# Variants of a minibinder against the yeast GRASP65 homolog

The target is the GRASP-type PDZ domain of GRASP65 homolog protein 1 from Saccharomyces cerevisiae.

Target sequence: SGLRIVWVDEMQFQLQSFFDYIVGFNDDPVPVVSNQHGFSYPDYRRITSIFNEHCGRTLKVNIWSAKGGTFRDEYISIISKESDDLDDVSLNHDERRPSSGEAHQFQALGFKVQWTPL

Starting binder sequence: SRRRVRRKARRALALHQAALRSFRREGSYDEARTLGRIRAEIASLNPAERRLFFDEFFRLLARDLNEIVRKGTEAEAGFFAHFLDAVVPLQ

Backbone model:
């Protein structure tokens, strides 16, 4: 599973929308939480904390590309803090199985991502 | 041959483009038919040919994505994400 990039400012990042997936940060897997049925969802609060801990620095982001199934690392500069708002959709998950189509936007960074379970 | 496989990839792109046109016009497309035709294109390919097919197919799709990102709507981006979810597992 990974966070599919569904929108990114192409002038700012070496990422390709739809083909690139975030699979980790600093070589650790994307943080997840489990719901009552044992399915894992992205822990967007922890992910926001990771971004904010790197404010003013660069963050290593582990990428998997659907083009050929290859891995690479990208280093992104974190210049603004993200909001830690409580209306994160992942906090209210009661689904038995996660599905594609749920999106989350990191507003200050200019990413929009979609958890893609495989 | 490589030429044959690349022609198959171009036919798959045409199927995607037809699906996008139907989506723009009607808000939907015949997904089962579209995916069935793509599966038919790859059914006879050996593993090396299948890799070449998807390399070419995704290269062509990336060109269309640049236009969707630049000029398309959020609904069209959703269509493209859904389409990729259906075809990536066929690799």
């Amino acid at each position: 599973s990974g966070l599919r990039i569904v929108w990114v400012d192409e002038m700012q990042f070496q990422l390709q929308s739809f083909f690139d997936y975030i699979v980790g940060f600093n070589d650790d897997p994307v943080p997840v939480v489990s719901n009552q049925h044992g399915f894992s969802y992205p822990d967007y609060r922890r992910i926001t904390s990771i971004f904010n801990e790197h404010c003013g620095r660069t963050l290593k982001v582990n990428i998997w590309s659907a083009k050929g199934g290859t891995f690479r690392d990208e280093y992104i500069s974190i210049i603004s803090k993200e909001s830690d708002d409580l209306d994160d959709v992942s906090l209210n998950h009661d689904e038995r199985r996660p599905s594609s189509g749920e999106a989350h936007q990191f507003q200050a960074l200019g990413f929009k991502v979609q958890w893609t379970p495989l | 041959s490589r030429r044959r496989v690349r022609r198959k990839a171009r036919r798959a792109l045409a199927l995607h483009q037809a699906a996008l046109r139907s989506f723009r016009r009607e808000g939907s497309y015949d997904e089962a038919r579209t995916l069935g035709r793509i599966r038919a294109e790859i059914a006879s390919l050996n593993p090396a040919e299948r890799r070449l097919f998807f390399d070419e197919f995704f290269r062509l799709l990336a060109r269309d994505l640049n236009e969707i990102v630049r000029k398309g709507t959020e609904a069209e981006a959703g269509f493209f994400a859904h389409f990729l979810d259906a075809v990536v597992p066929l690799q």

All structures, and all judgments of whether an edit strengthens, weakens or preserves binding, are computed rather than measured.

Mutant 1. A62F replaces an alanine in binder helix 3 that rests on target F19. The predicted interaction loses strength against the starting design, which remains the running best. F62 cannot be placed reliably, so no contacts explain the loss, though the ring may be too large for this site.

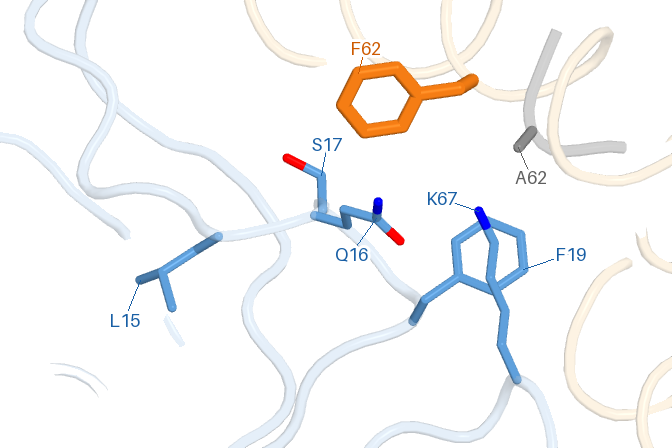
A62F, with the old side chain in gray, the new one in orange, and target L15, Q16, S17, F19 and K67 in blue. These views use one predicted model apiece and draw its polar contacts as dashes; some don't hold up in repeat predictions, and the text doesn't count them.

Mutant 2. A77W enlarges an alanine in binder helix 4 that only grazes target F18. For predicted binding, the edit is slightly beneficial, and it is carried forward. W77 lies against target V6, F18 and K112, probably covering nonpolar surface that alanine cannot reach.

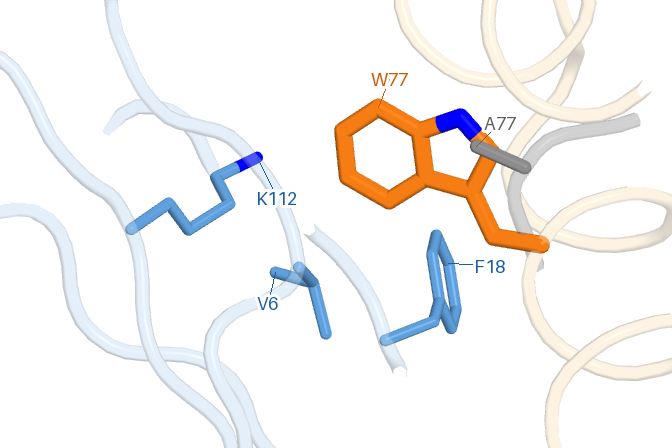
A77W beside target V6, F18 and K112.

Mutant 3. Here V69G, R70K and F80A are examined together. In binder helix 3, V69 touches target W7 and F18 and R70 has no lasting partner, while F80 in helix 4 brushes target F18. Modelled binding is greatly enhanced, and all three edits join the running best. The G69 backbone hydrogen-bonds to target K112, K70 meets target W7, and A80 sits on target F18. Binder N66 gains hydrogen bonds to target S17 and the V8 backbone, while binder V88 and Q91 lose contacts around target A66. The smaller side chains may let the helices settle closer, but this mutant alone cannot credit any one edit.

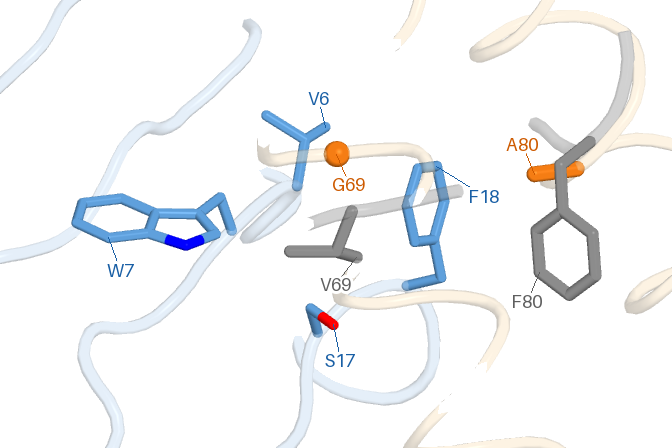
V69G and F80A with target V6, W7, S17 and F18.

Mutant 4. N66F, W77V and A80G alter three binder contacts: N66 hydrogen-bonds to target V8 and S17, W77 touches target V6, F18, A103 and K112, and A80 rests on target F18. Following these edits, the complex shows essentially unchanged predicted binding, and none is retained. F66 trades the hydrogen bonds for contact with target W7 and E10, V77 keeps target V6 and F18, and G80 scarcely reaches F18. Gains and losses may be cancelling.

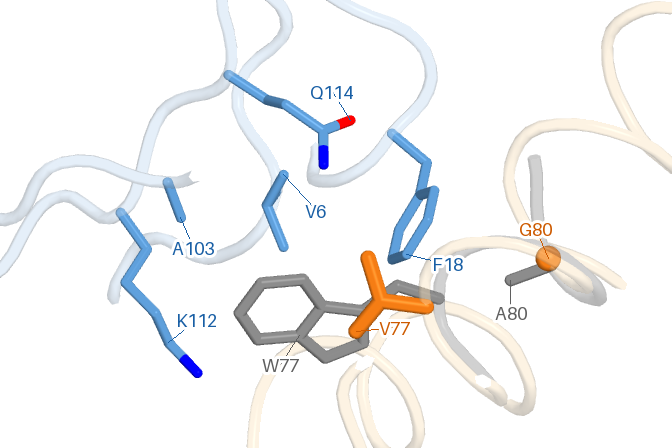
W77V and A80G with target V6, F18, A103, K112 and Q114.

Mutant 5. V88M lengthens a binder helix 4 residue in marginal contact with target A66 and K67. Predicted binding goes down, so valine stays. M88 packs against target F19 and A66, but binder Q91 loses its hydrogen bond to the target K67 backbone, and binder E74 comes near the like-charged target E102. The longer side chain may gain its contacts by displacing the binder.

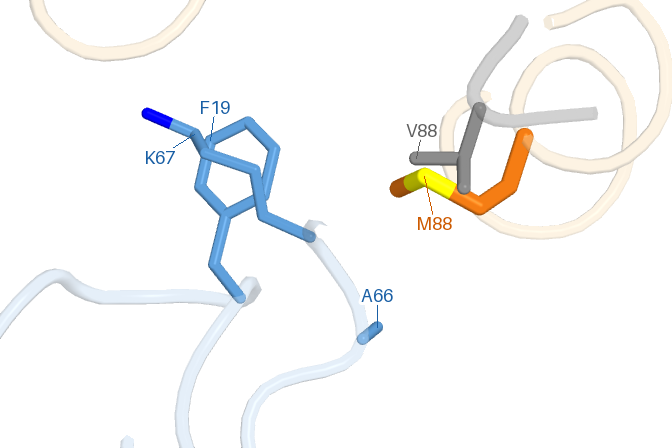
V88M near target F19, A66 and K67.

Mutant 6. A62T puts a branched, polar side chain where the binder's alanine now touches target Q16. The variant is computed to bring no real gain or loss and is set aside. T62 only skims target Q16, S17 and F19. Binder D85 loses its salt bridge to target R4, perhaps offset by a new hydrogen bond from the binder K70 backbone to target K112.

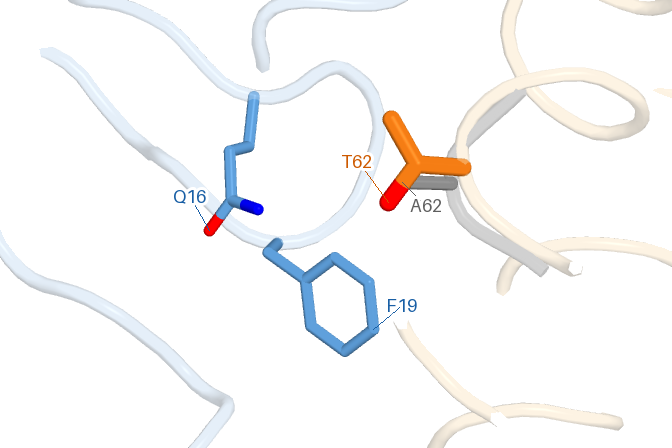
A62T beside target Q16 and F19.

Mutant 7. N66F, now alone, removes the binder amide that hydrogen-bonds to target S17 and the V8 backbone. The modelled interaction loses strength against the running best, which keeps N66. The ring reaches target W7 and E10, but this packing apparently cannot replace the hydrogen bonds. By inference, W77V, A80G or both compensate for it in mutant 4.

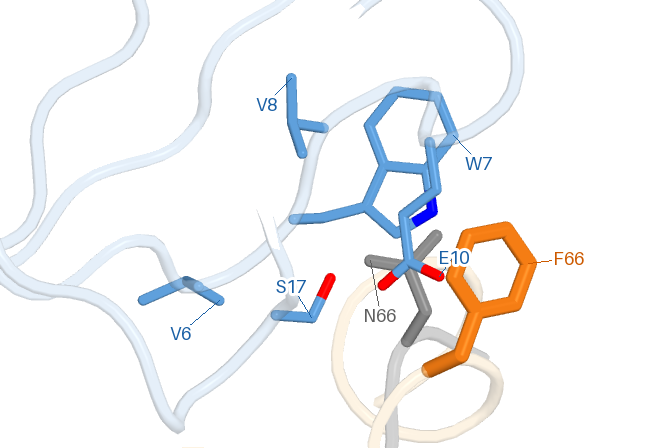
N66F among target V6, W7, V8, E10 and S17.

Mutant 8. S22E adds a negative charge in binder helix 1, where the serine has no stable contact with the target. For predicted binding, the edit is inconsequential, and it is not kept. E22 finds no partner either, which likely explains the result.

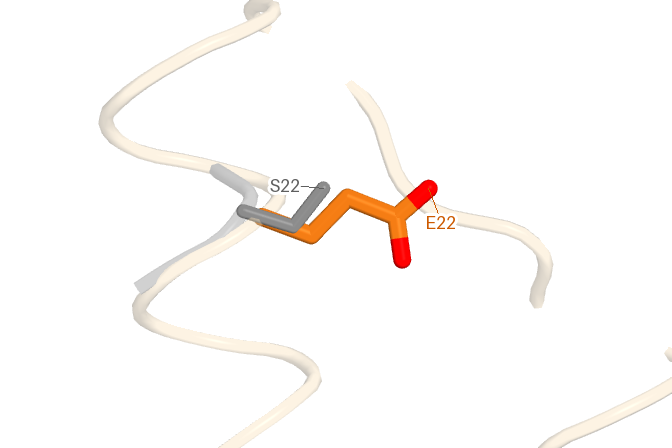
S22E, with no target residue near enough to show.

Mutant 9. K70D reverses the charge of a binder residue lying against target W7. Computed binding is largely unaffected, and K70 remains. D70 still touches W7, and its backbone hydrogen-bonds to target K112. Neither contact requires a particular charge, which may be why the reversal is tolerated.

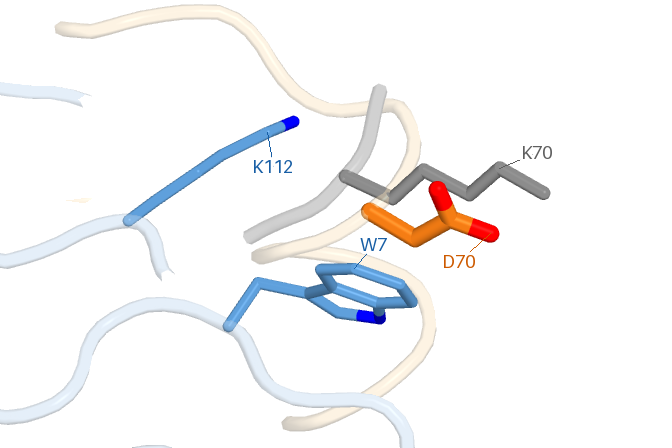
K70D with target W7 and K112.

Mutant 10. K70R and L84T change the binder lysine on target W7 and a helix 4 leucine on target F18 and F19. After both edits, the complex shows about the same predicted binding, and the running best stands. R70 keeps W7 and adds a backbone hydrogen bond to target K112. T84 still touches both phenylalanines, so a smaller side chain seems sufficient.

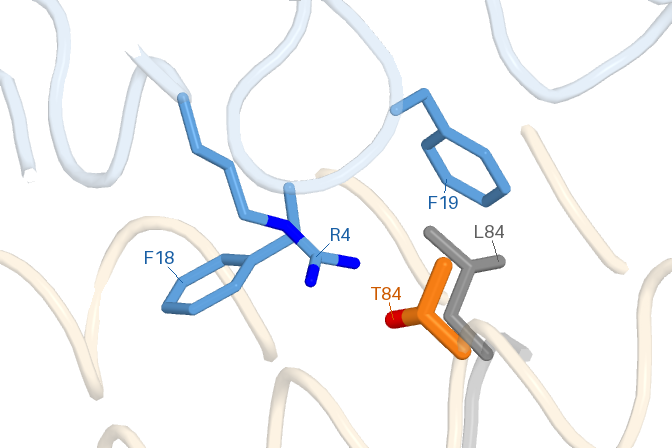
L84T beside target R4, F18 and F19.

Mutant 11. F58G removes a ring in binder helix 3 that lies against target F19 and K67. Predicted binding goes down sharply, and F58 stays. Glycine hardly reaches F19. The likely cost is lost packing against the target's aromatic ring and lysine side chain, and glycine may also loosen the helix.

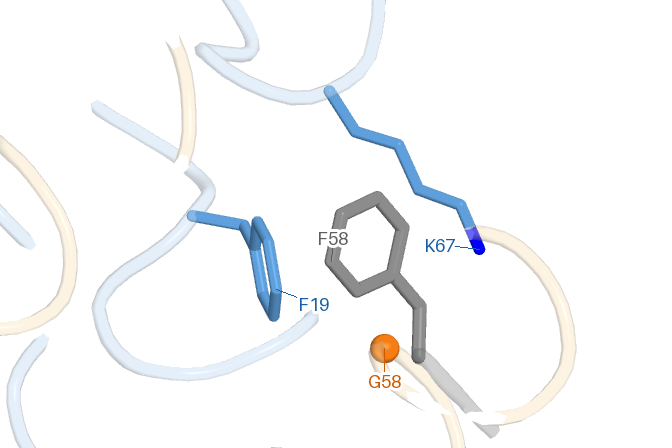
F58G with target F19 and K67.

Mutant 12. L84V shortens the binder leucine that spans target F18 and F19. The variant offers no clear gain or loss in predicted binding and is not adopted. V84 keeps only F19, while binder L65 gains contact with that same ring and binder A81 engages target R4. These additions may make up for the shorter reach.

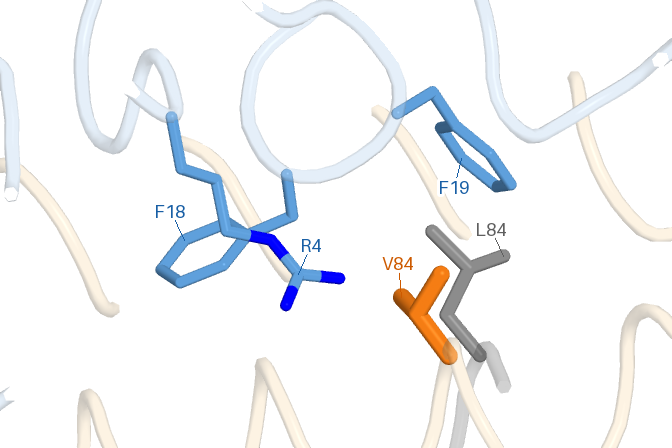
L84V near target R4, F18 and F19.

Mutant 13. K70R, by itself, restores the starting arginine where the binder's lysine touches target W7. The modelled interaction keeps the strength of the running best, which retains lysine. R70 touches W7 as well. Since the two seem interchangeable, the large gain in mutant 3 probably comes from V69G, F80A or both.

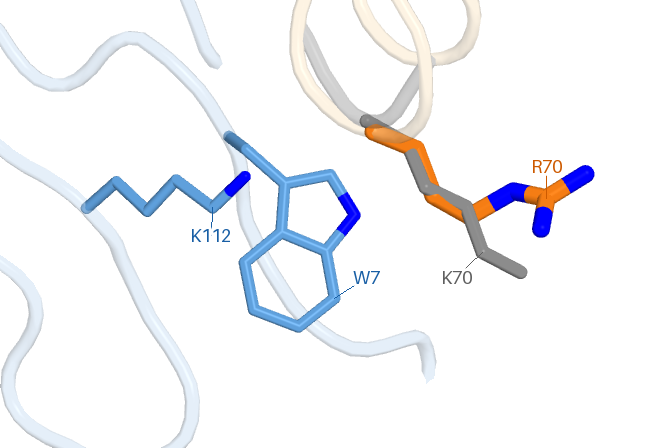
K70R beside target W7 and K112.

Mutant 14. L84F and V88D both alter binder helix 4, where L84 contacts target F18 and F19 and V88 grazes target A66 and K67. For predicted binding, the pair is very harmful, and it is discarded. F84 still meets both rings, D88 has no stable partner, and binder F58 loses target K67. Crowding by F84 or an unpaired charge near the nonpolar patch could be responsible, but the two effects are not separated.

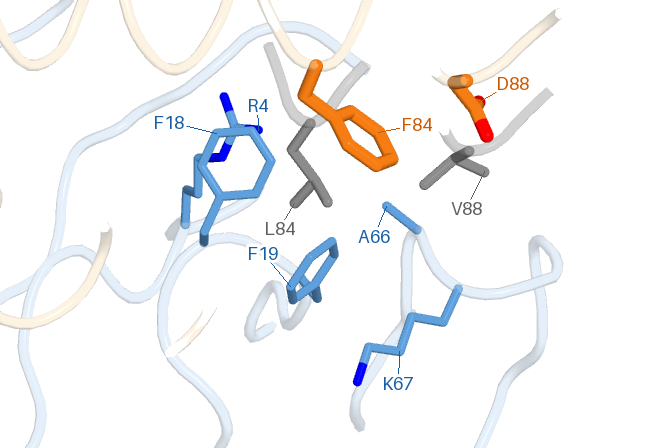
L84F and V88D with target R4, F18, F19, A66 and K67.

Mutant 15. Here A62G is examined, removing the binder methyl group that touches target Q16. Computed binding is essentially unaffected, and alanine is retained. G62 lightly brushes target S17 and F19. As with threonine, the salt bridge from binder D85 to target R4 disappears and the binder K70 backbone bonds to target K112. Position 62 appears to accept several small residues.

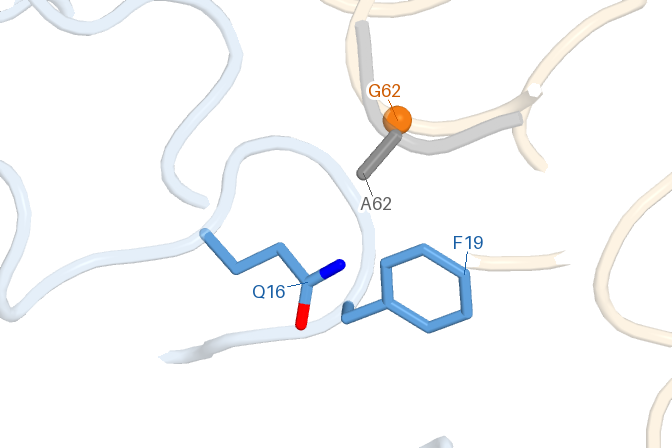
A62G near target Q16 and F19.

Mutant 16. R6L changes a binder helix 1 residue with no lasting target contact, and W77I replaces the tryptophan on target V6, F18, A103 and K112. Following these edits, the complex shows improved predicted binding, and both are carried forward. Binder L6 makes no stable contact, while I77 keeps target V6 and F18. The binder K70 backbone bonds to target K112, and binder A81 meets target R4. A snugger fit of the compact isoleucine is plausible, although neither edit is tested alone.

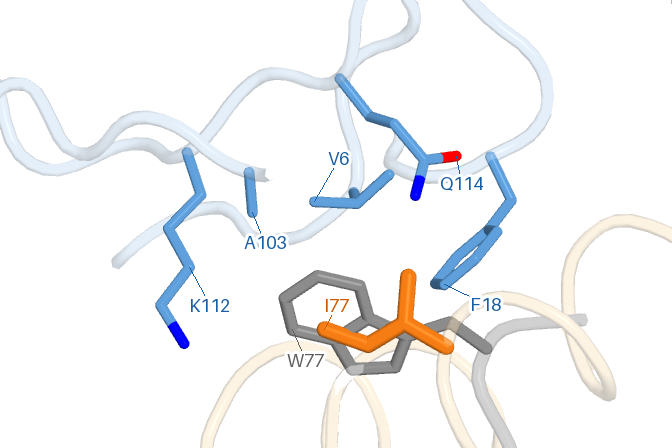
W77I with target V6, F18, A103, K112 and Q114.

The overall best is mutant 16, which differs from the start by R6L, V69G, R70K, A77I and F80A. It is predicted to bind far better than the starting design, and its interface is modelled with confidence.

Final binder sequence: SRRRVLRKARRALALHQAALRSFRREGSYDEARTLGRIRAEIASLNPAERRLFFDEFFRLLARDLNEIGKKGTEAEIGFAAHFLDAVVPLQ

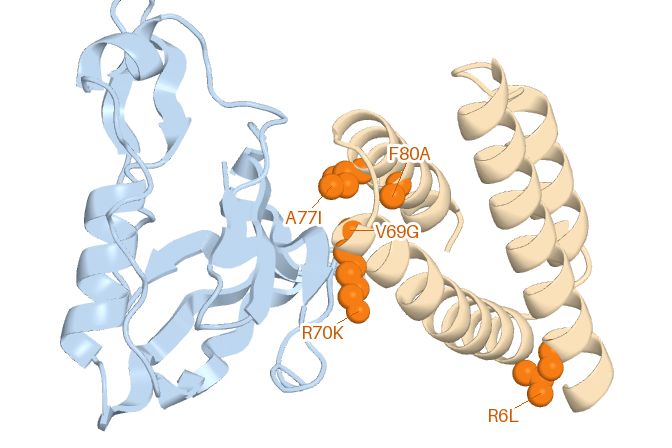
The final complex, with the target in pale blue, the binder in pale orange, and side chains that differ from the start as orange spheres.

The predictions favor a binder whose helices 3 and 4 cover the target's loop residues F18 and F19 with nonpolar side chains. Binder F58 supplies a large ring against F19, L65, A80 and A81 surround F18, and L84 spans both, though valine or threonine also appears to serve at 84. Position 77 seems best suited to a branched hydrophobic residue such as isoleucine against target V6 and F18. Small residues are favored at 62 and, taken together, at 69 and 80.

Around this patch, the models favor asparagine at binder position 66 for hydrogen bonds to target V8 and S17, and a backbone at 69 and 70 close enough to bond to target K112. Charge at binder positions 22 and 70 matters little, and the salt bridge from binder D85 to target R4 can be lost without a clear net cost. The predictions argue against removing the binder's ring at 58, placing phenylalanine at 62 or 66, lengthening 88 to methionine, or combining phenylalanine at 84 with aspartate at 88.